Scientist: The target is an integrase from Planctomycetota, possibly a single domain of it: MKKHEWREKTEDGGVRLVTATRHAGKWALQSRLKSEMEWTKFPTIPLEDLEALREVIWNKYQRSRVPHGHVLEIDQLIERAKN

The starting antibody Fv, with each chain numbered sequentially, is: VH: EVKLHQSGAELVNPGASVKISCKAPGYTSTDNVIEWVKQRPGHGLEWIGEILTSKGLTNYNEKFKDKATFTADTSSNTAYMQLSSLTSDDSAVYYCAKGSLKYWGQGTTVTVSS VL: DIELTQSPSSMYASLGERVTITCKASQDIKKFLNWFQQKPGKSPKTLIYHASTLADGVPSRFSGSGSGQDYSLIISSLEFEDMGIYYCLQNRRTPSTFGGGTKLELK

Predicted structure:
Amino acid sequence: MKKHEWREKTEDGGVRLVTATRHAGKWALQSRLKSEMEWTKFPTIPLEDLEALREVIWNKYQRSRVPHGHVLEIDQLIERAKN
Amino acid sequence: EVKLHQSGAELVNPGASVKISCKAPGYTSTDNVIEWVKQRPGHGLEWIGEILTSKGLTNYNEKFKDKATFTADTSSNTAYMQLSSLTSDDSAVYYCAKGSLKYWGQGTTVTVSS
Amino acid sequence: DIELTQSPSSMYASLGERVTITCKASQDIKKFLNWFQQKPGKSPKTLIYHASTLADGVPSRFSGSGSGQDYSLIISSLEFEDMGIYYCLQNRRTPSTFGGGTKLELK
């Protein structure tokens, strides 16, 4: 199981914590506002989150921390999310 | 050093199909991604698409979706690209590559006779 | 699709000259840009990946820079073996796309 985490700034100045996991070839994503206790799970990963995940995965791939196939999987999800 | 080995040159009739092979050094990795690139004289380089050989998962450039079909044989670490309904515009050198275009095959020249 | 515009399309340069080739993307590609060299009859060879990282075995006279939409390949002192065609490629989004190429010839 691969776990990927990042933070991003929200429009109102808060912090969104994001966790993506890969298990058995399937990607899952959850997020939480830093000010809140509960994580929100996403049955379908939003396009903006897929694009952020791609940047994280690519940087790890360049450092040999994840295989190239993970980038391809994310790119396929991105194409599906566009329509 | 990674060497990709492509099948030999093809001379084919219009309307026919051709299947180009690309063999990576055999091993173990279940996440072998092979990319395909077209080069016509005077037209530069075009990315055709990619395949994750272990799962047969593909991403195609929309321009080539009805022209190219990728397959793979995981037991031999060989990826294939079939080009269908060949025309003179398909006459080109075709490359396979690995590692985000870091390692390239030697190229396969396809010539469609007129 | 993301378009890449290379400039110049061709050029002549003298040995020892500093050469700069540019690549402009139609949108921000966040340094997801690679540079390749192709000599006649040969497969492309990777020079630079991720805008500025030199590939293994590539001479230090090659460098890359840029961010956003604007990128450059620099050869600090041109050598005879640097003749060929240079391409940029973006891998920010599928499909990956190449620039139109820059043919570099010695005077």

Colleague: All the structures and binding outcomes here are computed predictions, not measurements.

Scientist: The first round is light Phe32→Val. The phenylalanine rests against target Glu55 and Trp58. What happens?

Colleague: It is predicted to boost binding, and Val32 joins the baseline. Valine keeps the Trp58 contact and leaves Glu55, so a compact hydrophobic group seems sufficient here.

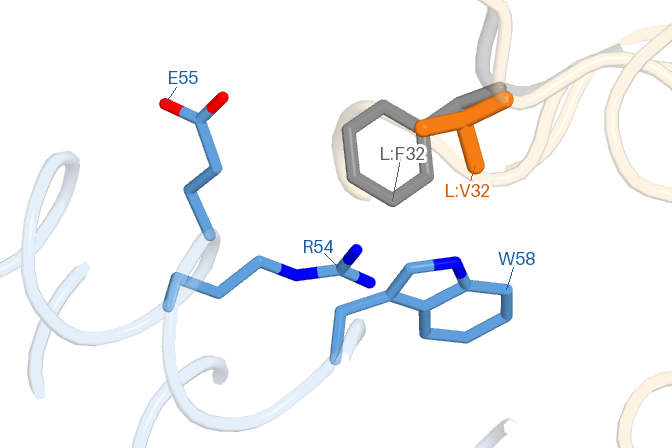
Light Phe32→Val near target Arg54, Glu55 and Trp58, with the old side chain gray, the new one orange and target residues blue. Only one of the repeated predictions is pictured each time, with dashes for its possible hydrogen bonds; the text counts only contacts that most of the models share.

Scientist: What about heavy Ile51→Glu with heavy Gly99→Asn? Ile51 grazes target Leu72, and Gly99 grazes target Tyr61 and His68.

Colleague: Predicted binding holds steady, so the baseline stays. Both new residues remain marginal to the interface, and losing heavy Ser100's hydrogen bond to target His68 has little apparent cost.

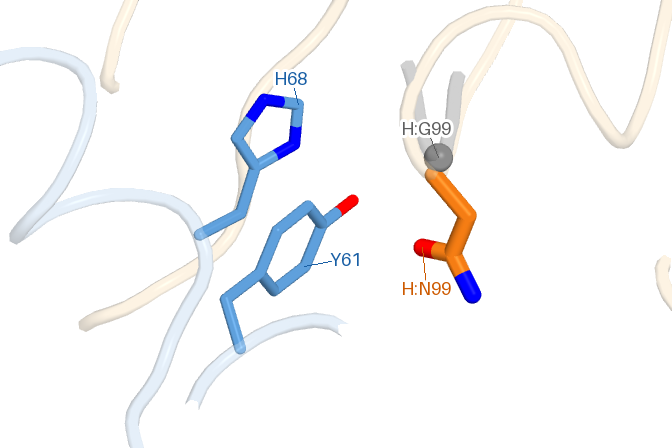
Heavy Gly99→Asn with target Tyr61 and His68.

Scientist: And heavy Glu35→Gln, where the glutamate only brushes target His68?

Colleague: No real change is predicted, and it isn't kept. Glutamine is just as peripheral, suggesting the charge matters little. Elsewhere, heavy Leu52 leaves target Leu72, and light Thr94 trades its hydrogen bond to target Asp75 for packing.

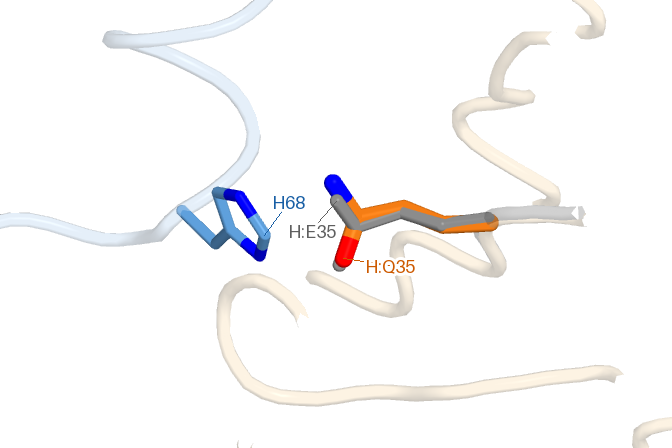
Heavy Glu35→Gln beside target His68.

Scientist: Next, heavy Leu52→Met and heavy Asn59→Tyr. Leu52 lies against target Gly69 and Leu72, while Asn59 hydrogen-bonds to the Leu72 backbone and touches target Gln76.

Colleague: Together they are predicted to diminish binding sharply. The antibody docks differently, with Met52 on target Lys34 and Tyr59 on target Trp6 and Arg7. Tyrosine may be unable to replace the short amide's backbone bond, but either substitution could be responsible.

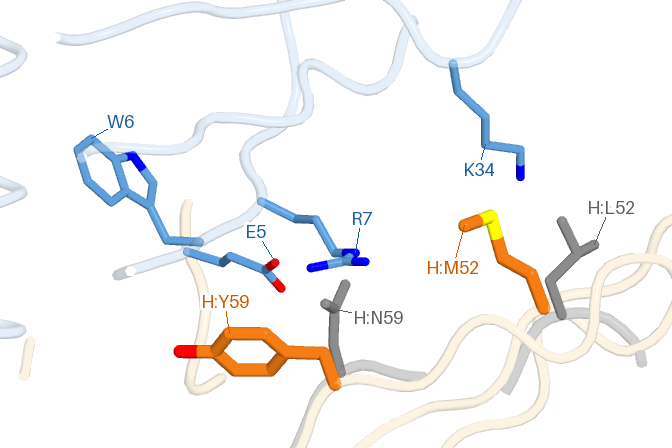
Heavy Asn59→Tyr and Leu52→Met near target Glu5, Trp6, Arg7 and Lys34, with the old binder laid onto the new pose.

Scientist: How about heavy Asp31→Ser with heavy Thr58→Val? Asp31 sits on target Pro67, and Thr58's backbone bonds to target Gln76.

Colleague: The pair is predicted to diminish binding. Val58 preserves the backbone bond, but Ser31 only skims target Pro67 and Gly69, and heavy Ser100 comes off target Trp58. Looser packing may explain it, though the substitutions aren't separated.

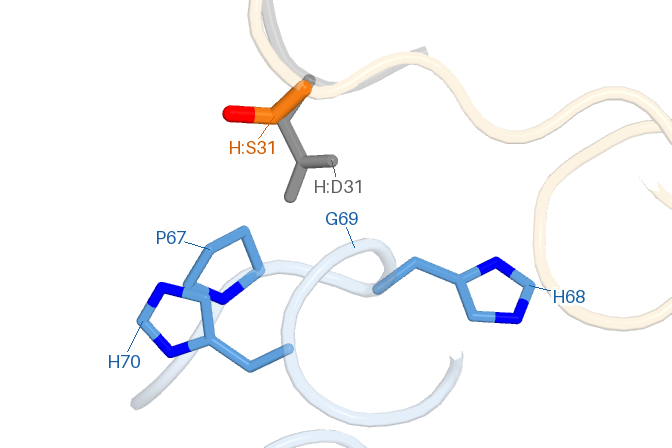
Heavy Asp31→Ser with target Pro67, His68, Gly69 and His70.

Scientist: Now heavy Glu50→Gln and heavy Ser100→Arg. Glu50 touches target Leu72, close to the similarly charged target Asp75. Ser100 nestles against target Trp58 and Tyr61, hydrogen-bonding to Tyr61 and target His68.

Colleague: The prediction is greatly diminished binding, with no reliable docking arrangement. Arginine might overcrowd the serine's aromatic surroundings, but there are no dependable contacts to judge from, and Gln50 may contribute.

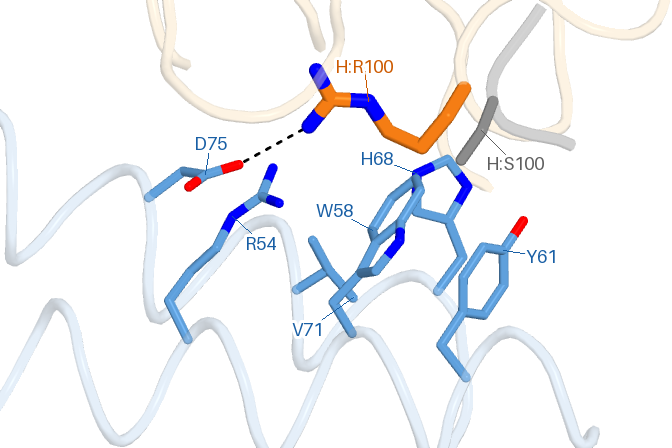
Heavy Ser100→Arg with target Arg54, Trp58, Tyr61, His68, Val71 and Asp75.

Scientist: What does light Asn91→Trp do? The asparagine packs against target Trp58, and its backbone bonds to target Arg54.

Colleague: It is expected to diminish binding. Trp91 keeps both interactions, but light Arg92 loses its backbone bond to Arg54, and heavy Ser100 loses contacts with target Trp58 and His68. The bulky ring probably displaces its neighbours.

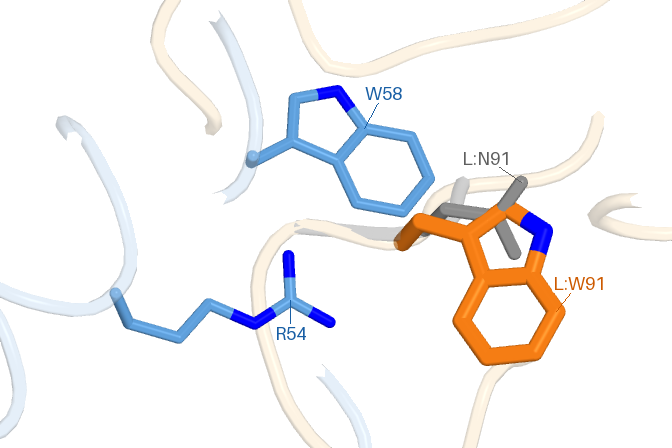
Light Asn91→Trp beside target Arg54 and Trp58.

Scientist: Light Arg93 lies against target Glu51 and forms a salt bridge with it. What about Arg93→Met?

Colleague: Diminished binding is predicted. Methionine leaves Glu51 and barely reaches target Lys82, while heavy Ser100 slips off target Trp58. Methionine is long but uncharged, so the missing salt bridge is the likely cost.

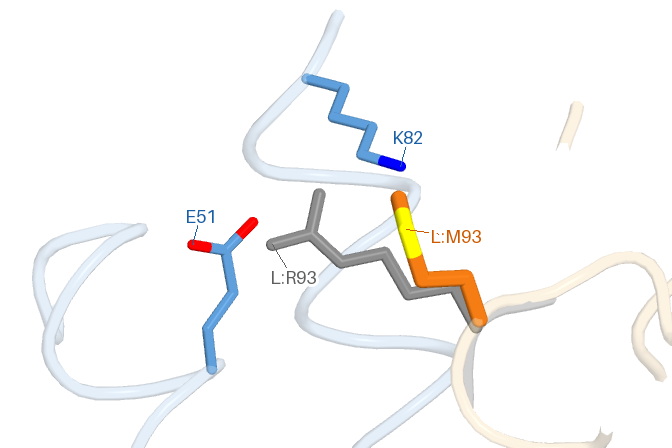
Light Arg93→Met with target Glu51 and Lys82.

Scientist: Suppose we combine heavy Glu50→Val, at the target Leu72 contact, with light Asn91→Arg, at target Arg54 and Trp58.

Colleague: That is predicted to diminish binding severely. Both retain those contacts, yet heavy Asp31, Leu52 and Asn59 stop packing against target Pro67, Leu72 and Gln76, respectively. A positive charge near Arg54 could unsettle the fit, as could the shorter valine.

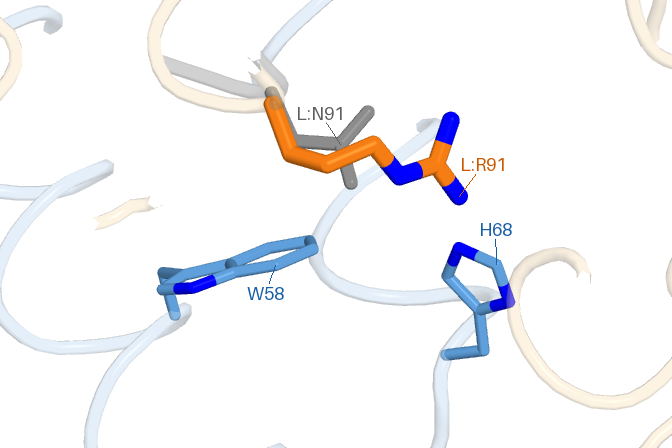
Light Asn91→Arg with target Trp58 and His68.

Scientist: And light Asn91→Lys with light Arg92→Ile? Both original backbones bond to target Arg54, and Arg92 also pairs with target Glu55.

Colleague: Binding is diminished in the prediction. The backbone bonds survive and Lys91 still touches target Trp58, though heavy Ser100 no longer does. Isoleucine cannot form the salt bridge, and lysine brings positive charge near Arg54. Either might hurt.

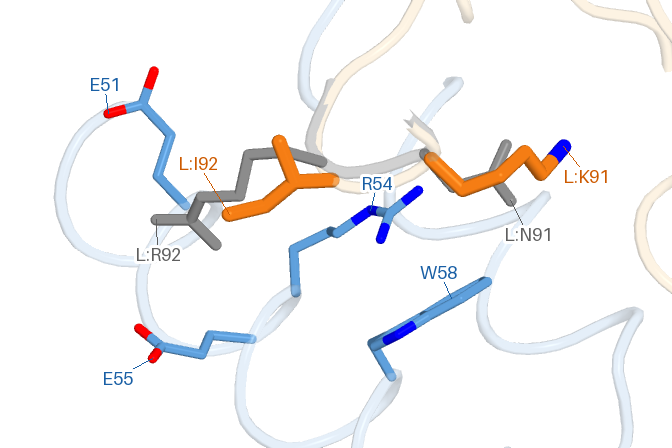
Light Asn91→Lys and Arg92→Ile with target Glu51, Arg54, Glu55 and Trp58.

Scientist: What about heavy Ser100→Gly alone, at the contact with target Trp58, Tyr61 and His68?

Colleague: This is predicted to diminish binding. Glycine keeps only a backbone bond to Tyr61. Heavy Leu52 also leaves target Leu72, and light Thr94 moves its hydrogen bond from target Asp75 to Glu79. Serine's small polar side chain probably helps seat this loop.

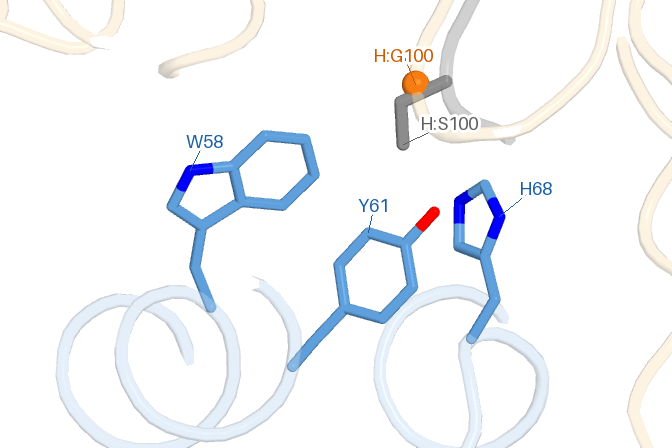
Heavy Ser100→Gly with target Trp58, Tyr61 and His68.

Scientist: Heavy Thr53 has no lasting contact with the target. Does Thr53→Pro matter?

Colleague: Predicted binding is essentially unchanged, so the baseline stands. Proline makes no stable contact either. Heavy Thr30 gains packing on target Pro67 and a backbone bond with target Gly69, but extra contacts don't guarantee a gain.

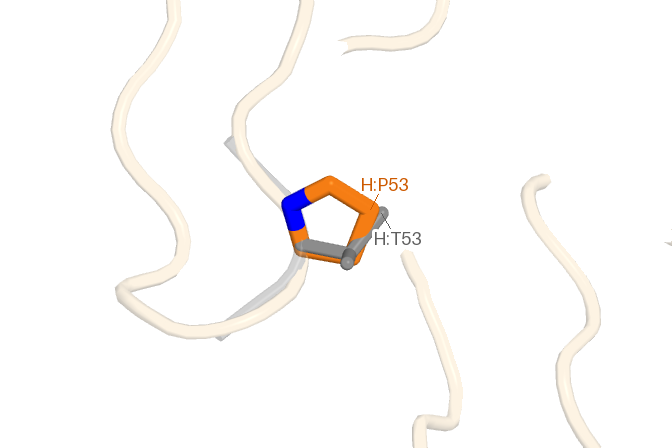
Heavy Thr53→Pro, with no target residue close enough to draw.

Scientist: Next, heavy Val33→Leu with light Asn91→Asp. Val33 rests on target His68 and Leu72, and Asn91 on target Trp58, beside Arg54.

Colleague: They are expected to diminish binding substantially. The antibody repositions, with Leu33 against target Asn59 and Arg63, and Asp91 forming salt bridges with target Arg63 and Arg65. Leucine may crowd the original site, or the new charge may favor another patch.

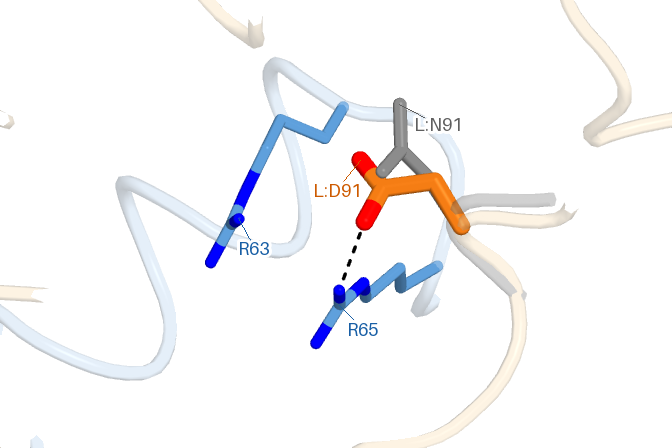
Light Asn91→Asp with target Arg63 and Arg65, with the old binder laid onto the new pose.

Scientist: What about heavy Glu50→Asp alone, where the glutamate touches target Leu72 near Asp75?

Colleague: Despite the similar chemistry, it is predicted to diminish binding drastically, and no trustworthy complex emerges. Aspartate retains the negative charge while offering less chain to pack against Leu72, which is a plausible but unconfirmed reason.

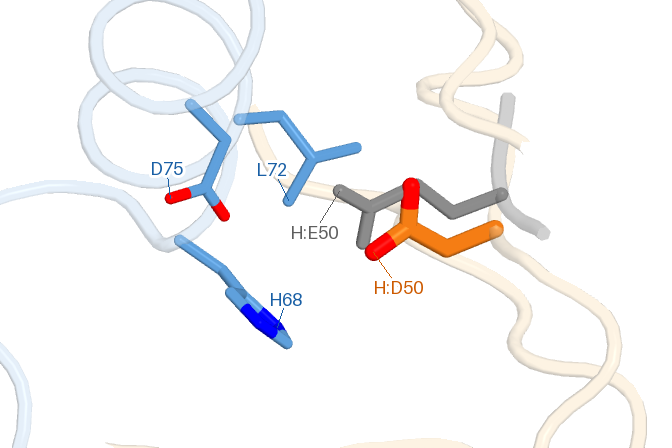
Heavy Glu50→Asp with target His68, Leu72 and Asp75.

Scientist: And light Arg92→Thr, at the backbone bond to target Arg54 and salt bridge to target Glu55?

Colleague: Strongly diminished binding is the prediction. Threonine loses both and just grazes Arg54, while light Arg93 ends up near the positive target Lys82. The Ile92 design kept the backbone bond and suffered less, hinting that this bond matters, though it also carried Lys91.

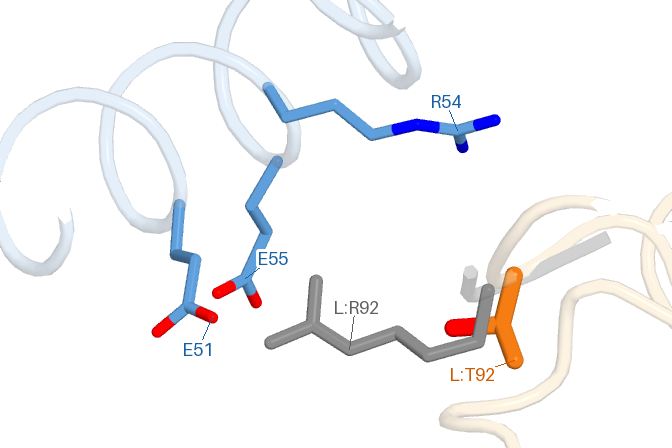
Light Arg92→Thr with target Glu51, Arg54 and Glu55.

Scientist: How does light Asn91→Gln fare, at that same contact with target Arg54 and Trp58?

Colleague: It is predicted to boost binding, so Gln91 joins Val32 in the baseline. The backbone bond and packing persist, although heavy Ser100 loses contacts with target Trp58 and His68. A longer neutral amide may fit better, but the contacts don't explain the gain.

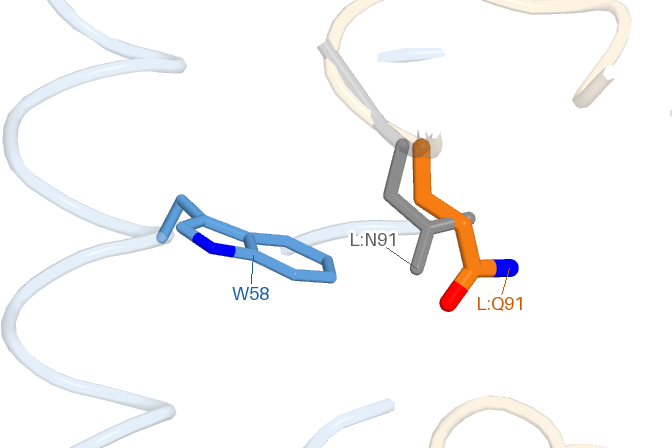
Light Asn91→Gln beside target Trp58.

Scientist: Now heavy Glu50→Arg with heavy Gly99→Asp. Glu50 touches target Leu72 near Asp75, and Gly99 brushes target Tyr61 and His68.

Colleague: The combination is predicted to boost binding, and both are kept. Arg50 still packs against Leu72 and forms a salt bridge with Asp75, despite lying near target Arg54. Asp99 only grazes Tyr61. Heavy Asp31 gains His68 packing and hydrogen bonds to the target His68 and Gly69 backbones, while heavy Leu52 leaves Leu72. Turning repulsion into attraction is a likely reason, though neither substitution is tested alone.

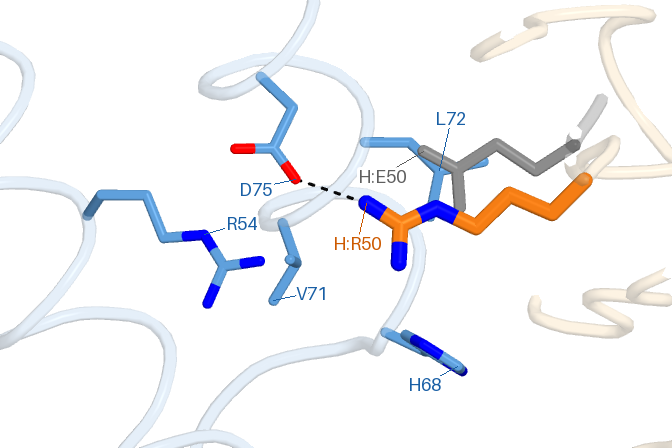
Heavy Glu50→Arg with target Arg54, His68, Val71, Leu72 and Asp75.

Scientist: Which design is best overall?

Colleague: The one with light Val32 and Gln91 and heavy Arg50 and Asp99. It has a confidently modelled interface and is predicted to bind far better than the start: VH: EVKLHQSGAELVNPGASVKISCKAPGYTSTDNVIEWVKQRPGHGLEWIGRILTSKGLTNYNEKFKDKATFTADTSSNTAYMQLSSLTSDDSAVYYCAKDSLKYWGQGTTVTVSS VL: DIELTQSPSSMYASLGERVTITCKASQDIKKVLNWFQQKPGKSPKTLIYHASTLADGVPSRFSGSGSGQDYSLIISSLEFEDMGIYYCLQQRRTPSTFGGGTKLELK

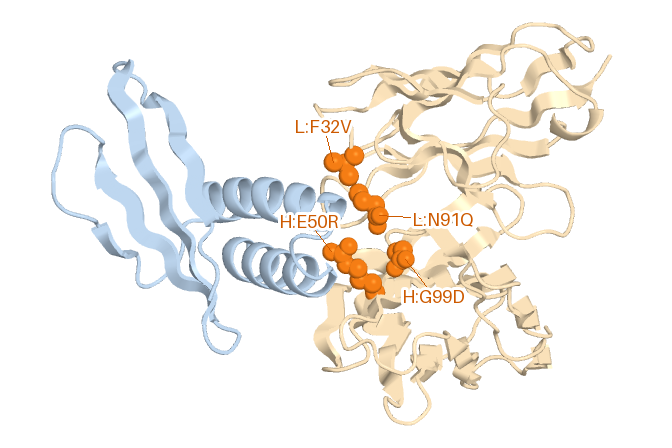
The final complex, with the target pale blue, the binder pale orange and side chains that differ from the start as orange spheres.

Scientist: So what does this target want from a binder?

Colleague: The predictions favor covering a mostly helical surface around target Trp58 and Leu72. At Trp58, they prefer a compact hydrophobic residue at light 32 and a neutral amide at light 91. The backbones of light 91 and 92 bond to target Arg54, and a small polar heavy Ser100 bonds to target Tyr61. Heavy Val33, Leu52 and Leu57 supply hydrophobic cover from target His68 to Glu73, while heavy Asp31 and Asn59 bond to the target backbone.

They also favor positive side chains facing the target's acids: light Arg93 at Glu51, light Lys30 at Glu55 and, with the credit shared with heavy Asp99, heavy Arg50 at Asp75. Light 92 is best left as arginine, although its salt bridge is absent from the final model.

The predictions argue against tryptophan at light 91, methionine at light 93, threonine at light 92, aspartate at heavy 50 and glycine at heavy 100. Charges at light 91 and larger residues at heavy 33, 59 and 100 are also suspect, but appear only in paired substitutions.